# Fitting an antibody to a polar loop in a DUF3861 protein

The site on this target, a DUF3861 domain-containing protein from Rheinheimera sp., offers little hydrophobic surface to bury. It consists of two strand segments and a connecting loop, with a few aliphatic side chains scattered among charges, amides and small residues. An antibody Fv binding here has to make up for the water it strips from those polar groups. Each effect below comes from comparing computed interfaces, so neither the structures nor the outcomes are measurements.

Target: MQHHYRVQLQKLDDSAAVLQFDCQNHDDIFAILARSQGKLKLTETEHQALIVGLKLFSEVMMQHRKEELFKEFQPHFKQFIGHLKRTVRGSGPEVSE

Starting Fv: VH: QVQLRESGPGLVKPSQTLSLTCTVSGDSITNKKYGWNWIRQRPGRGLEWIGYINSLRITNYNPSLRSRIAISLETAKNQLSLRLSSVSAADTAIYYCARTRGHLISKQVYLAIDFWGQGTLVTVSS VL: DIQMTQSPSSLSASVGDRVTITCRASHNISSSLNWYQQKPGKAPKLLIYAADNLQSGVPSRFSGSGSRTDFTLTISSLQPEDFAAYYCQQGLIFPWTFGQGTRLEIK

Predicted starting complex, target first:
Amino acid sequence: MQHHYRVQLQKLDDSAAVLQFDCQNHDDIFAILARSQGKLKLTETEHQALIVGLKLFSEVMMQHRKEELFKEFQPHFKQFIGHLKRTVRGSGPEVSE
Amino acid sequence: QVQLRESGPGLVKPSQTLSLTCTVSGDSITNKKYGWNWIRQRPGRGLEWIGYINSLRITNYNPSLRSRIAISLETAKNQLSLRLSSVSAADTAIYYCARTRGHLISKQVYLAIDFWGQGTLVTVSS
Amino acid sequence: DIQMTQSPSSLSASVGDRVTITCRASHNISSSLNWYQQKPGKAPKLLIYAADNLQSGVPSRFSGSGSRTDFTLTISSLQPEDFAAYYCQQGLIFPWTFGQGTRLEIK
Repeated sequence: MQHHYRVQLQKLDDSAAVLQFDCQNHDDIFAILARSQGKLKLTETEHQALIVGLKLFSEVMMQHRKEELFKEFQPHFKQFIGHLKRTVRGSGPEVSE
Repeated sequence: QVQLRESGPGLVKPSQTLSLTCTVSGDSITNKKYGWNWIRQRPGRGLEWIGYINSLRITNYNPSLRSRIAISLETAKNQLSLRLSSVSAADTAIYYCARTRGHLISKQVYLAIDFWGQGTLVTVSS
Repeated sequence: DIQMTQSPSSLSASVGDRVTITCRASHNISSSLNWYQQKPGKAPKLLIYAADNLQSGVPSRFSGSGSRTDFTLTISSLQPEDFAAYYCQQGLIFPWTFGQGTRLEIK
């Protein structure tokens, strides 16, 4: 199932620097934020930036994974995501996220 | 003191491209504080936002017109432009260029259109 | 798109009257609401930004209030030069959208 998002990036100063675009993602990013809240030893804003950034990046990379820009990085990204999931699941001796 | 002045043909035939220029004086269109808009007012109707471009040339267009719009900056002449393709009588309007700035208030940024040009009437007629 | 609905569509009032115009957004726009005045044959002019902030050079008889979805423009003592059309506009999400306008006429 594809989830549809609108992303707005606004610079927090007196400028009129704003970007708005629509995108799709395989995941419900808000559900991921809720499941991972408080589990990464990050501030709330760091956590939000990490999860949103990862999901936006990975959706683009997945659609272009054979292209030169992404192909050598993909194994490293997969490894990082594995570590992240284990940390979110509590990182117990037997099970981790 | 900033001033904005629209210019272009007042009459355009159906199916042609409407081309307008906005000349900015008293400030630079490359000033990162500002963004630039085109807005129109059709006869007997209110205001309709056409689109926006910032100093980095990032654009946002009204979805109702997006397939027909191009907004650009000509920095050497301190001008912005509007091209609207495949016009019809429904595109007859007064066209305004306008400046946007941001206001940082309590860690939130609010955008407002703080200066408008005088407007130019464009009639689309056979 | 965020729809902006103004009330009333037109209004007759006398010099010295207190005038109130309302604007309702179809979605929560926080305080991202601007008010403009347009005199006949002229370009719009910014009056109020961010719901309740008076633009430089605008008389203090103009004020704004509201947040989220319900907003109000007030003229505390109407002057002859205030007879114009008034528009609200949301500036949160593209496309930016305007209310249909309120025409203020002299009685």

Heavy-chain residues carry the prefix H:, light-chain residues L:, and target residues none. Numbering is sequential along each chain and follows no antibody scheme.

R6, Q8 and Q10 lead into the loop, which runs from K11 to A17, and V18, L19 and Q20 lead out. In the starting model, H:K33 and H:Y52 hydrogen-bond to the backbone of A16. CDR-H3 lays H:L104 against D13, H:V109 against Q10 and L12, and H:L111 against A16 and V18. In CDR-L3, the backbone of L:L92 bonds to Q8, while L:F94 rests on V18 and Q20. Each step modifies the incumbent, the best design so far, and is judged against it.

## Step 1: H:K33->W

With H:K33->W, predicted affinity falls. This CDR-H1 lysine makes a backbone-to-backbone hydrogen bond with A16, which tryptophan could in principle keep. The variant has no reliable pose, so we can only suspect that a rigid indole is hard to fit so near the target loop.

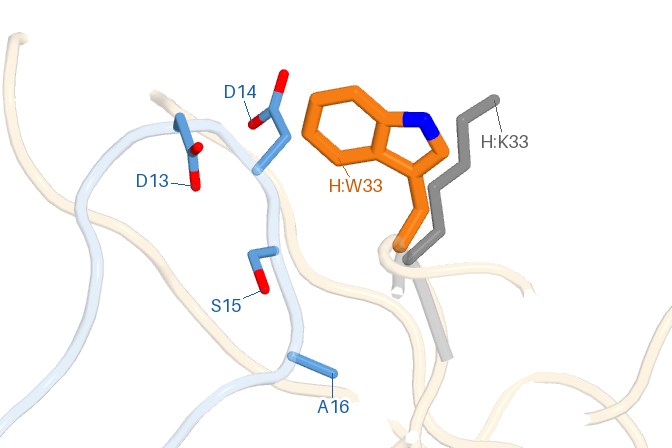
H:K33->W beside D13, D14, S15 and A16, with the old side chain in gray, the new one in orange and target residues in blue. Here and below, any dashes link polar atoms that lie close in one sampled model; some don't hold up in repeat predictions, and the text doesn't count them.

## Step 2: H:L104->F

H:L104->F leaves the modelled interaction about as strong as before. Leucine lies against D13; phenylalanine keeps that contact, extends to L12 and bonds to D14 through its backbone. The additions bring no clear benefit, perhaps because a nonpolar ring offers little to an acidic stretch. Leucine stays.

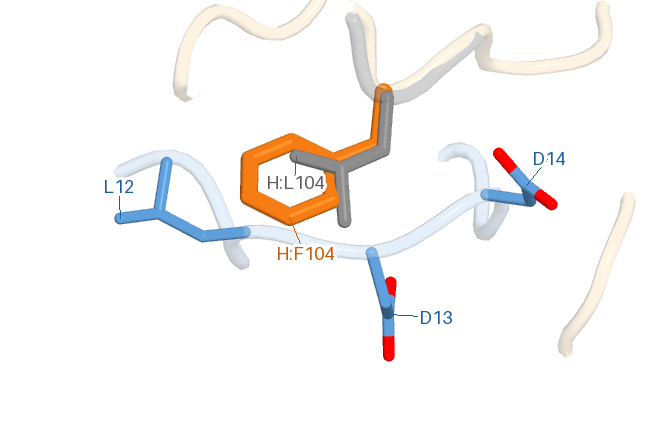
H:L104->F with target residues L12, D13 and D14.

## Step 3: H:G102->V

The modelled interface deteriorates with H:G102->V. This CDR-H3 glycine only grazes D14, S15 and A16, and the valine variant cannot be placed with confidence. A β-branched side chain may crowd the target or forbid a backbone conformation that glycine allows. The mutation is dropped.

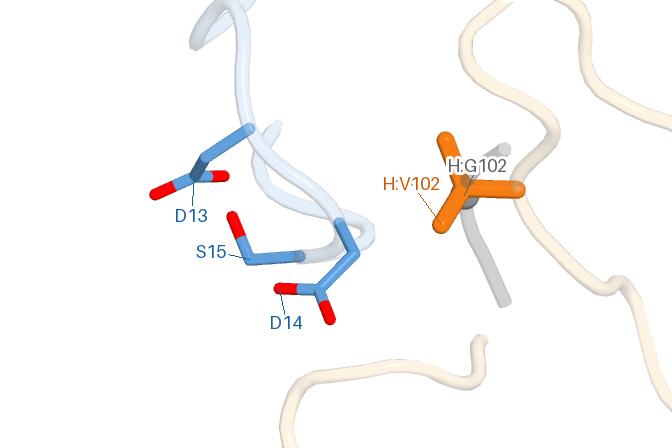
H:G102->V with target residues D13, D14 and S15.

## Step 4: H:K33->Y, H:N60->E and L:F94->E

Combining H:K33->Y, H:N60->E and L:F94->E makes the modelled interaction weaker. In the incumbent, H:K33 bonds to A16, H:N60 sits at the edge of V18 and Q20, and L:F94 covers both, with its backbone bonded to Q20. The variant gives no dependable pose. Placing carboxylates beside a valine looks costly, but the three mutations cannot be separated, and none is kept.

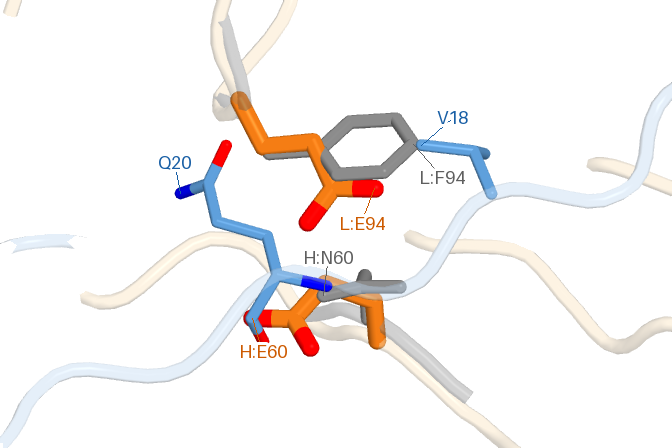
L:F94->E and H:N60->E near V18 and Q20, with the variant laid onto the earlier design's pose.

## Step 5: H:L104->W

Predicted affinity falls on making H:L104->W. Leucine's contact with D13 gives way to a complex too uncertain to interpret. Since phenylalanine is tolerated here, the larger indole may exceed the room available. The starting design remains the incumbent.

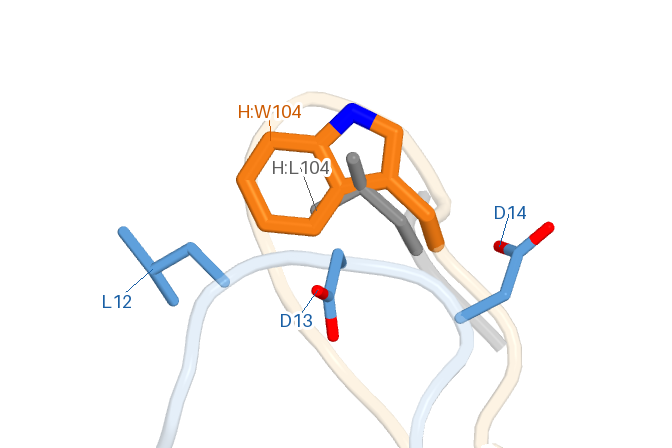
H:L104->W near L12, D13 and D14, with the variant laid onto the earlier design's pose.

## Step 6: H:L56->Y, H:L104->N and H:V109->T

Together, H:L56->Y, H:L104->N and H:V109->T make the modelled interaction stronger. In CDR-H2, H:L56 has no persistent contact, whereas tyrosine hydrogen-bonds to K11. H:N104 still lies against D13, and adds a side-chain bond to the backbone of L12 and a backbone bond to D14. H:T109 gives up valine's packing on Q10 and L12 but keeps the backbone bond to Q10, and its hydroxyl reaches the backbone of K11 and D13. Elsewhere, H:I58 settles on L19 and H:T100 on A16.

Each mutation replaces a hydrocarbon with a side chain that can hydrogen-bond, which plausibly suits a loop with exposed peptide groups. Their individual shares are unknown, and all three enter the incumbent.

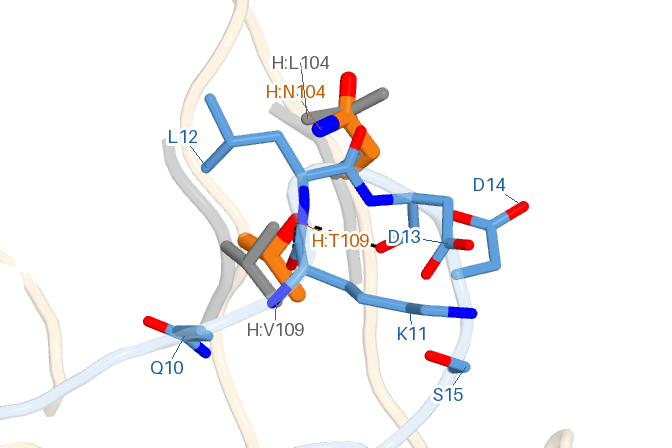
H:V109->T and H:L104->N along Q10, K11, L12, D13, D14 and S15.

## Step 7: H:G35->A, H:Y52->F and L:I93->F

With H:G35->A, H:Y52->F and L:I93->F, the modelled interface deteriorates. H:A35 brushes A16 much as glycine does, and L:F93 is as peripheral as isoleucine, near Q8 and Q20. H:F52 still rests on V18 but, lacking the hydroxyl, cannot bond to the backbone of A16. The packing of H:T100 on A16 and H:N104 on D13 also goes. The missing hydroxyl is the most visible suspect, though this step does not isolate it. The set is discarded.

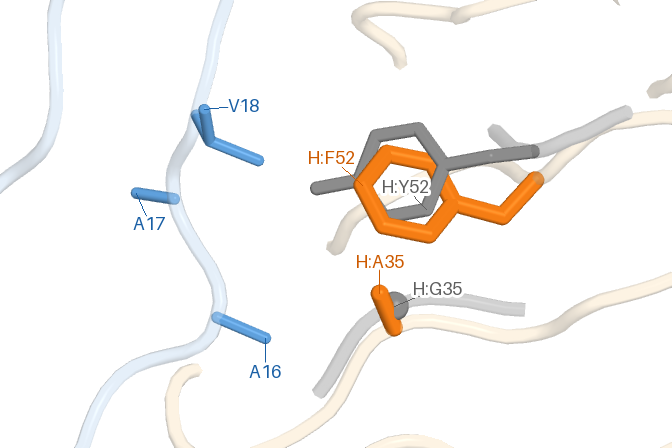
H:Y52->F and H:G35->A with target residues A16, A17 and V18.

## Step 8: H:K32->D

Predicted affinity rises with H:K32->D. Lysine only skims S15 and A16. Aspartate forms a salt bridge with K11, and its backbone bonds to S15 and to the backbone of A16. Reversing the charge probably turns an unfavorable approach to K11 into an attraction.

The neighborhood adjusts too. H:N54 and H:Y56 now pack against A17, while H:K33 loses its backbone bond to A16, H:G102 its backbone bond to D14, and H:T100 its contact with A16. The exchange is favorable overall, and H:D32 is carried forward.

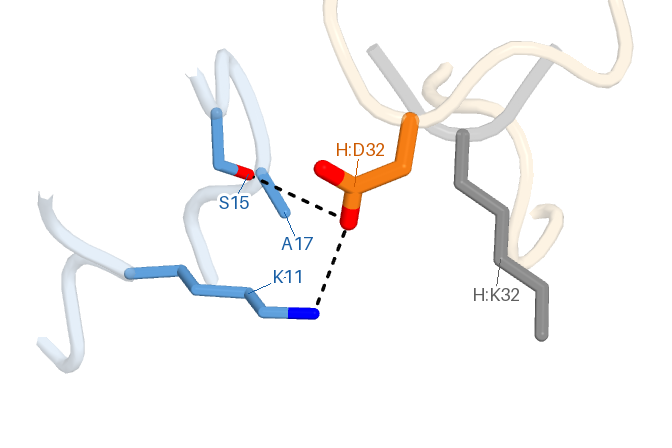
H:K32->D with target residues K11, S15 and A17.

## Step 9: H:G35->A

On its own, H:G35->A makes the modelled interaction stronger. Alanine, like glycine, is only marginally in contact with A16, and the one gain is that H:D32 packs against K11. The methyl may steady CDR-H1, but direct contacts do not explain the result. Alanine joins the incumbent. It was also in the losing set of step 7, on a different background, which shows how a combination can hide a useful mutation.

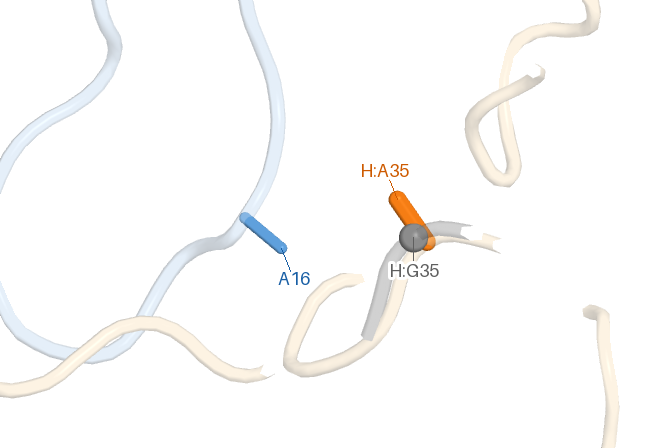
H:G35->A beside target residue A16.

## Step 10: H:Y34->A, H:L111->I and L:F94->Q

The combination of H:Y34->A, H:L111->I and L:F94->Q sends predicted affinity sharply down. Beforehand, H:Y34 lies at the margin of A16, H:L111 packs against it, and L:F94 covers V18 and Q20. Afterwards no credible pose emerges. Removing two rings and moving a branch point could disturb both the antibody's own packing and its hydrophobic contacts with the target. The blame cannot be divided, and the incumbent stands.

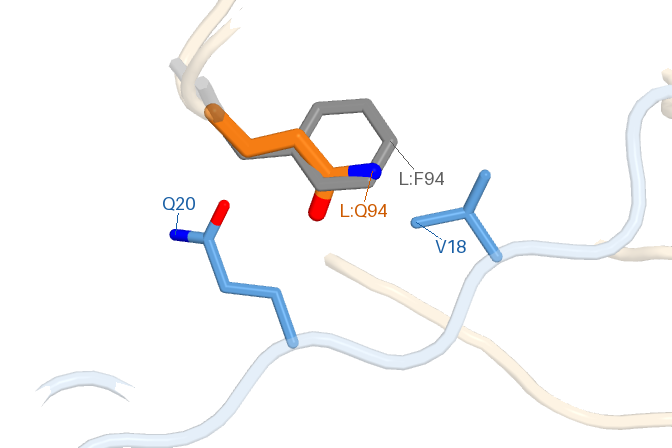
L:F94->Q with target residues V18 and Q20.

## Step 11: H:A35->D

The modelled interaction gets much weaker with H:A35->D. Alanine sits just within reach of A16, and the aspartate variant has no trustworthy pose. A position that accepts glycine and prefers alanine is probably a confined one, where a carboxylate would be costly to desolvate. Alanine is retained.

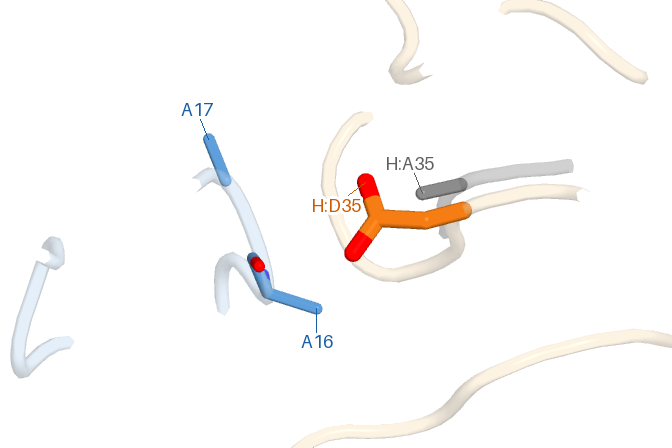
H:A35->D with target residues A16 and A17.

## Step 12: H:N60->D, H:H103->R and H:K107->G

The modelled interface improves with H:N60->D, H:H103->R and H:K107->G. The contacts do not show why. H:D60 loses asparagine's hydrogen bond to the backbone of Q20, H:R103 stays on the fringe of D13 and D14 as histidine does, and H:G107 just approaches L12, where lysine has no lasting contact. H:D32 also stops packing against K11.

Arginine may offer longer-range attraction to the aspartates, and glycine may relax CDR-H3, but both ideas are conjecture. All three mutations are carried forward.

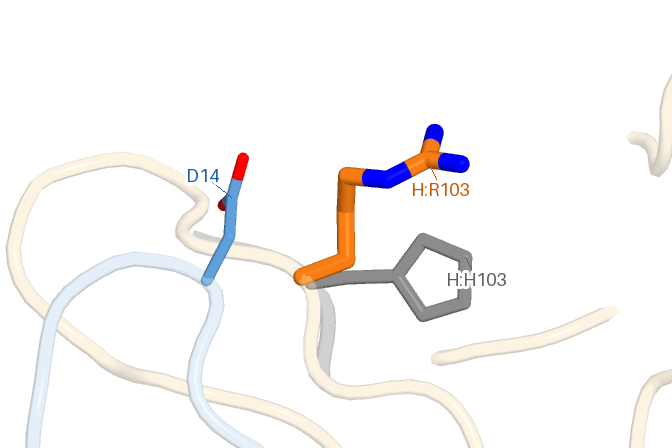
H:H103->R beside target residue D14.

## Step 13: H:D32->Y

H:D32->Y lowers predicted affinity. Aspartate's salt bridge to K11 and its hydrogen bonds to S15 and A16 vanish, leaving tyrosine in glancing contact with the loop. H:N54 also loses its hold on A17 and the backbone of V18. H:K33, H:T100 and H:N104 recover earlier contacts, but these evidently do not compensate. With both lysine and tyrosine faring worse, a short acidic side chain appears to be the match here, and aspartate stays.

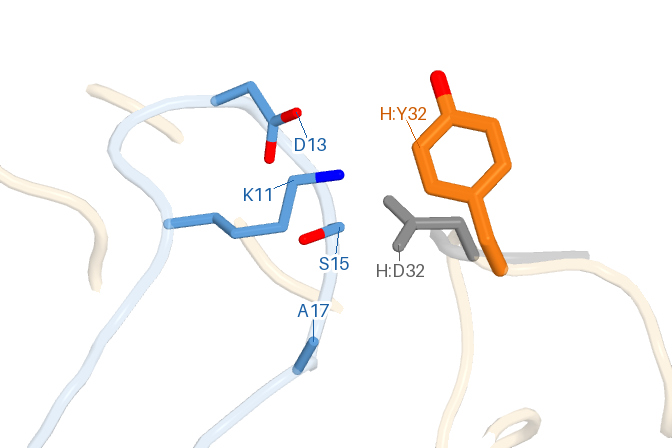
H:D32->Y with target residues K11, D13, S15 and A17.

## Step 14: H:Y52->L, H:G102->R and H:T109->Y

Under H:Y52->L, H:G102->R and H:T109->Y, the modelled interface deteriorates badly. Leucine forfeits the bonds from H:Y52 to the backbone of A16 and V18. H:Y109 still touches L12 but loses threonine's bonds to Q10 and D13. Contacts from H:N54, H:I58 and H:N104 go as well.

H:R102, by contrast, makes far more contact than glycine, with a salt bridge to D14 and bonds to the backbone of L12 and S15. H:K33 also pairs with D14, and L:I93 meets R6. The new contacts apparently cannot replace those lost along the site, although no single mutation can be blamed. None is kept.

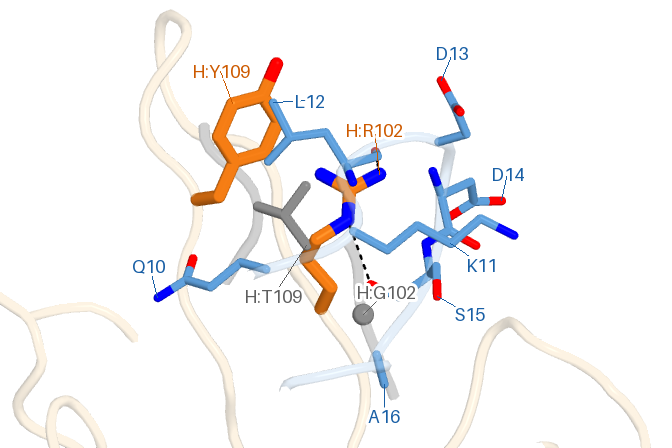
H:G102->R and H:T109->Y along the target from Q10 to A16.

## Step 15: H:Y52->R, H:N104->K and L:F94->H

Predicted affinity falls steeply with H:Y52->R, H:N104->K and L:F94->H. H:R52 packs on V18 and bonds to its backbone, but misses tyrosine's bond to A16. H:K104 keeps asparagine's contacts and adds a salt bridge to D13, while L:H94 reproduces phenylalanine's contacts with V18 and Q20.

The larger change is indirect: H:N54 leaves A17 and V18, and H:I58 leaves L19. This suggests that CDR-H2 depends on H:Y52 for its seating, though the other mutations may contribute. The incumbent is unchanged.

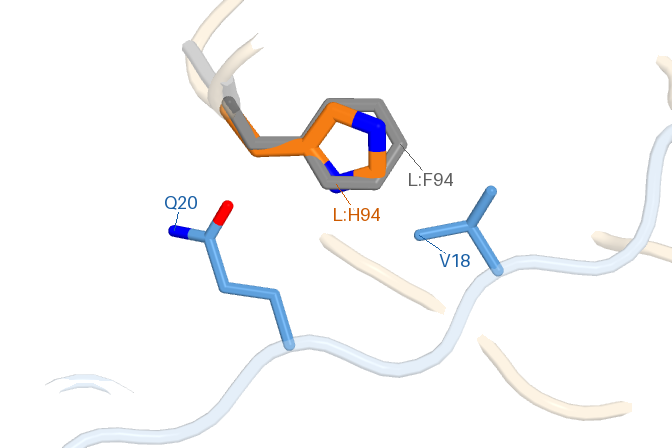
L:F94->H with target residues V18 and Q20.

## Step 16: H:Q108->D

H:Q108->D makes the modelled interaction far weaker. Glutamine has no regular target contact, and aspartate merely grazes L19. The losses appear elsewhere in CDR-H3, where H:N104 no longer packs on D13 and H:T109 no longer bonds to its backbone. The shorter, charged side chain may reshape CDR-H3 or make it less welcoming to the acidic target loop. Glutamine stays.

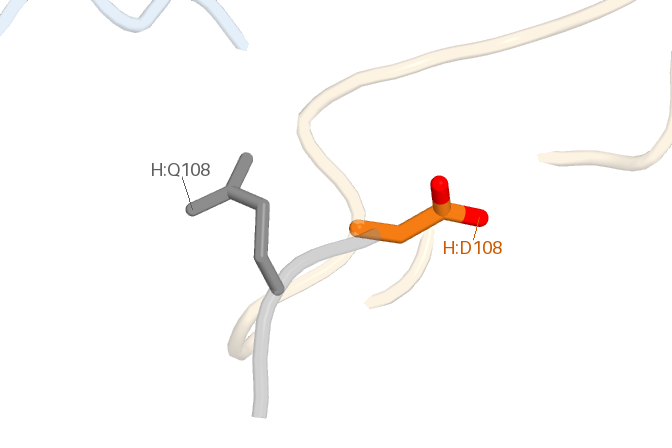
H:Q108->D, with the old binder laid onto the new pose and no target residue close enough to be drawn.

## Step 17: L:F94->K

With L:F94->K, predicted affinity falls a long way. The backbone bond to Q20 survives, but the ring's packing on V18 and Q20 is gone. Across the interface, H:D32 loses its salt bridge to K11 and hydrogen bonds to S15 and A16, which gains at H:K33, H:Y52 and H:N104 do not offset. This single mutation suggests that the phenyl ring helps set the position of the whole Fv. Phenylalanine is retained.

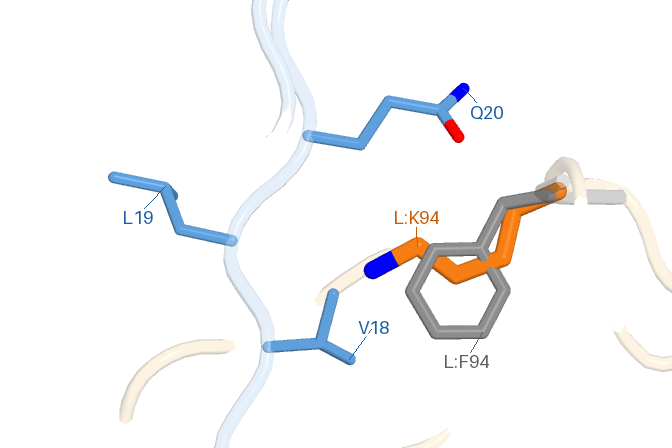
L:F94->K with target residues V18, L19 and Q20.

## The resulting design

The best design is the incumbent from step 12. It carries H:K32->D, H:G35->A, H:L56->Y, H:N60->D, H:H103->R, H:L104->N, H:K107->G and H:V109->T, with the light chain unchanged. Its predicted affinity is far above that of the start, and its interface is modelled with confidence.

Final Fv: VH: QVQLRESGPGLVKPSQTLSLTCTVSGDSITNDKYAWNWIRQRPGRGLEWIGYINSYRITDYNPSLRSRIAISLETAKNQLSLRLSSVSAADTAIYYCARTRGRNISGQTYLAIDFWGQGTLVTVSS VL: DIQMTQSPSSLSASVGDRVTITCRASHNISSSLNWYQQKPGKAPKLLIYAADNLQSGVPSRFSGSGSRTDFTLTISSLQPEDFAAYYCQQGLIFPWTFGQGTRLEIK

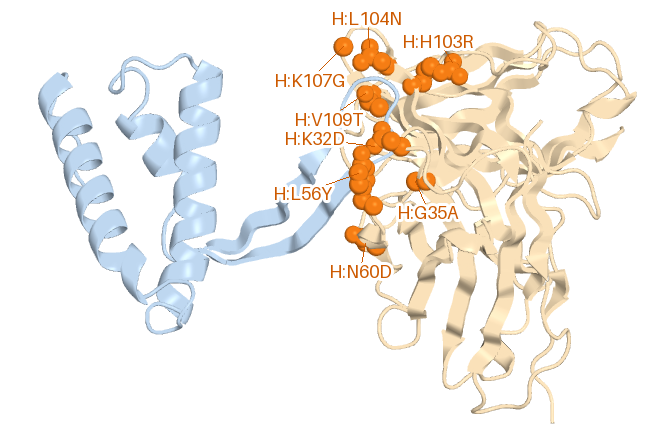
The whole final complex, with the target in pale blue, the binder in pale orange and the side chains that differ from the start as orange spheres.

## What this target wants from a binder

The predictions favor polar side chains that meet the loop's backbone and K11. The clearest case is H:D32, a short acid that pairs with K11 and bonds to S15. H:Y52 and H:N54 supply hydrogen bonds to the backbone around A16 and V18. H:Y56 reaches K11, while the compact H:N104 and H:T109 follow the loop around D13, although these three are supported only as a group.

Hydrophobic contact is favored at a few spots: L:F94 on V18 and Q20, H:I58 on L19, and H:L111 on A16. The backbones of L:L92 and L:F94 add bonds to Q8 and Q20. Small residues appear to suit H:35, where alanine does best, and H:102, where glycine is never bettered.

The models argue against tryptophan at H:33 or H:104, aspartate at H:35 or H:108, and lysine at L:94. Every variant that replaces H:Y52 or L:F94 fares worse, though most carry other mutations too. New salt bridges to D13 or D14 do not rescue designs that lose contacts elsewhere, so the predictions favor keeping CDR-H1, CDR-H2, CDR-H3 and CDR-L3 seated together over strengthening any one contact.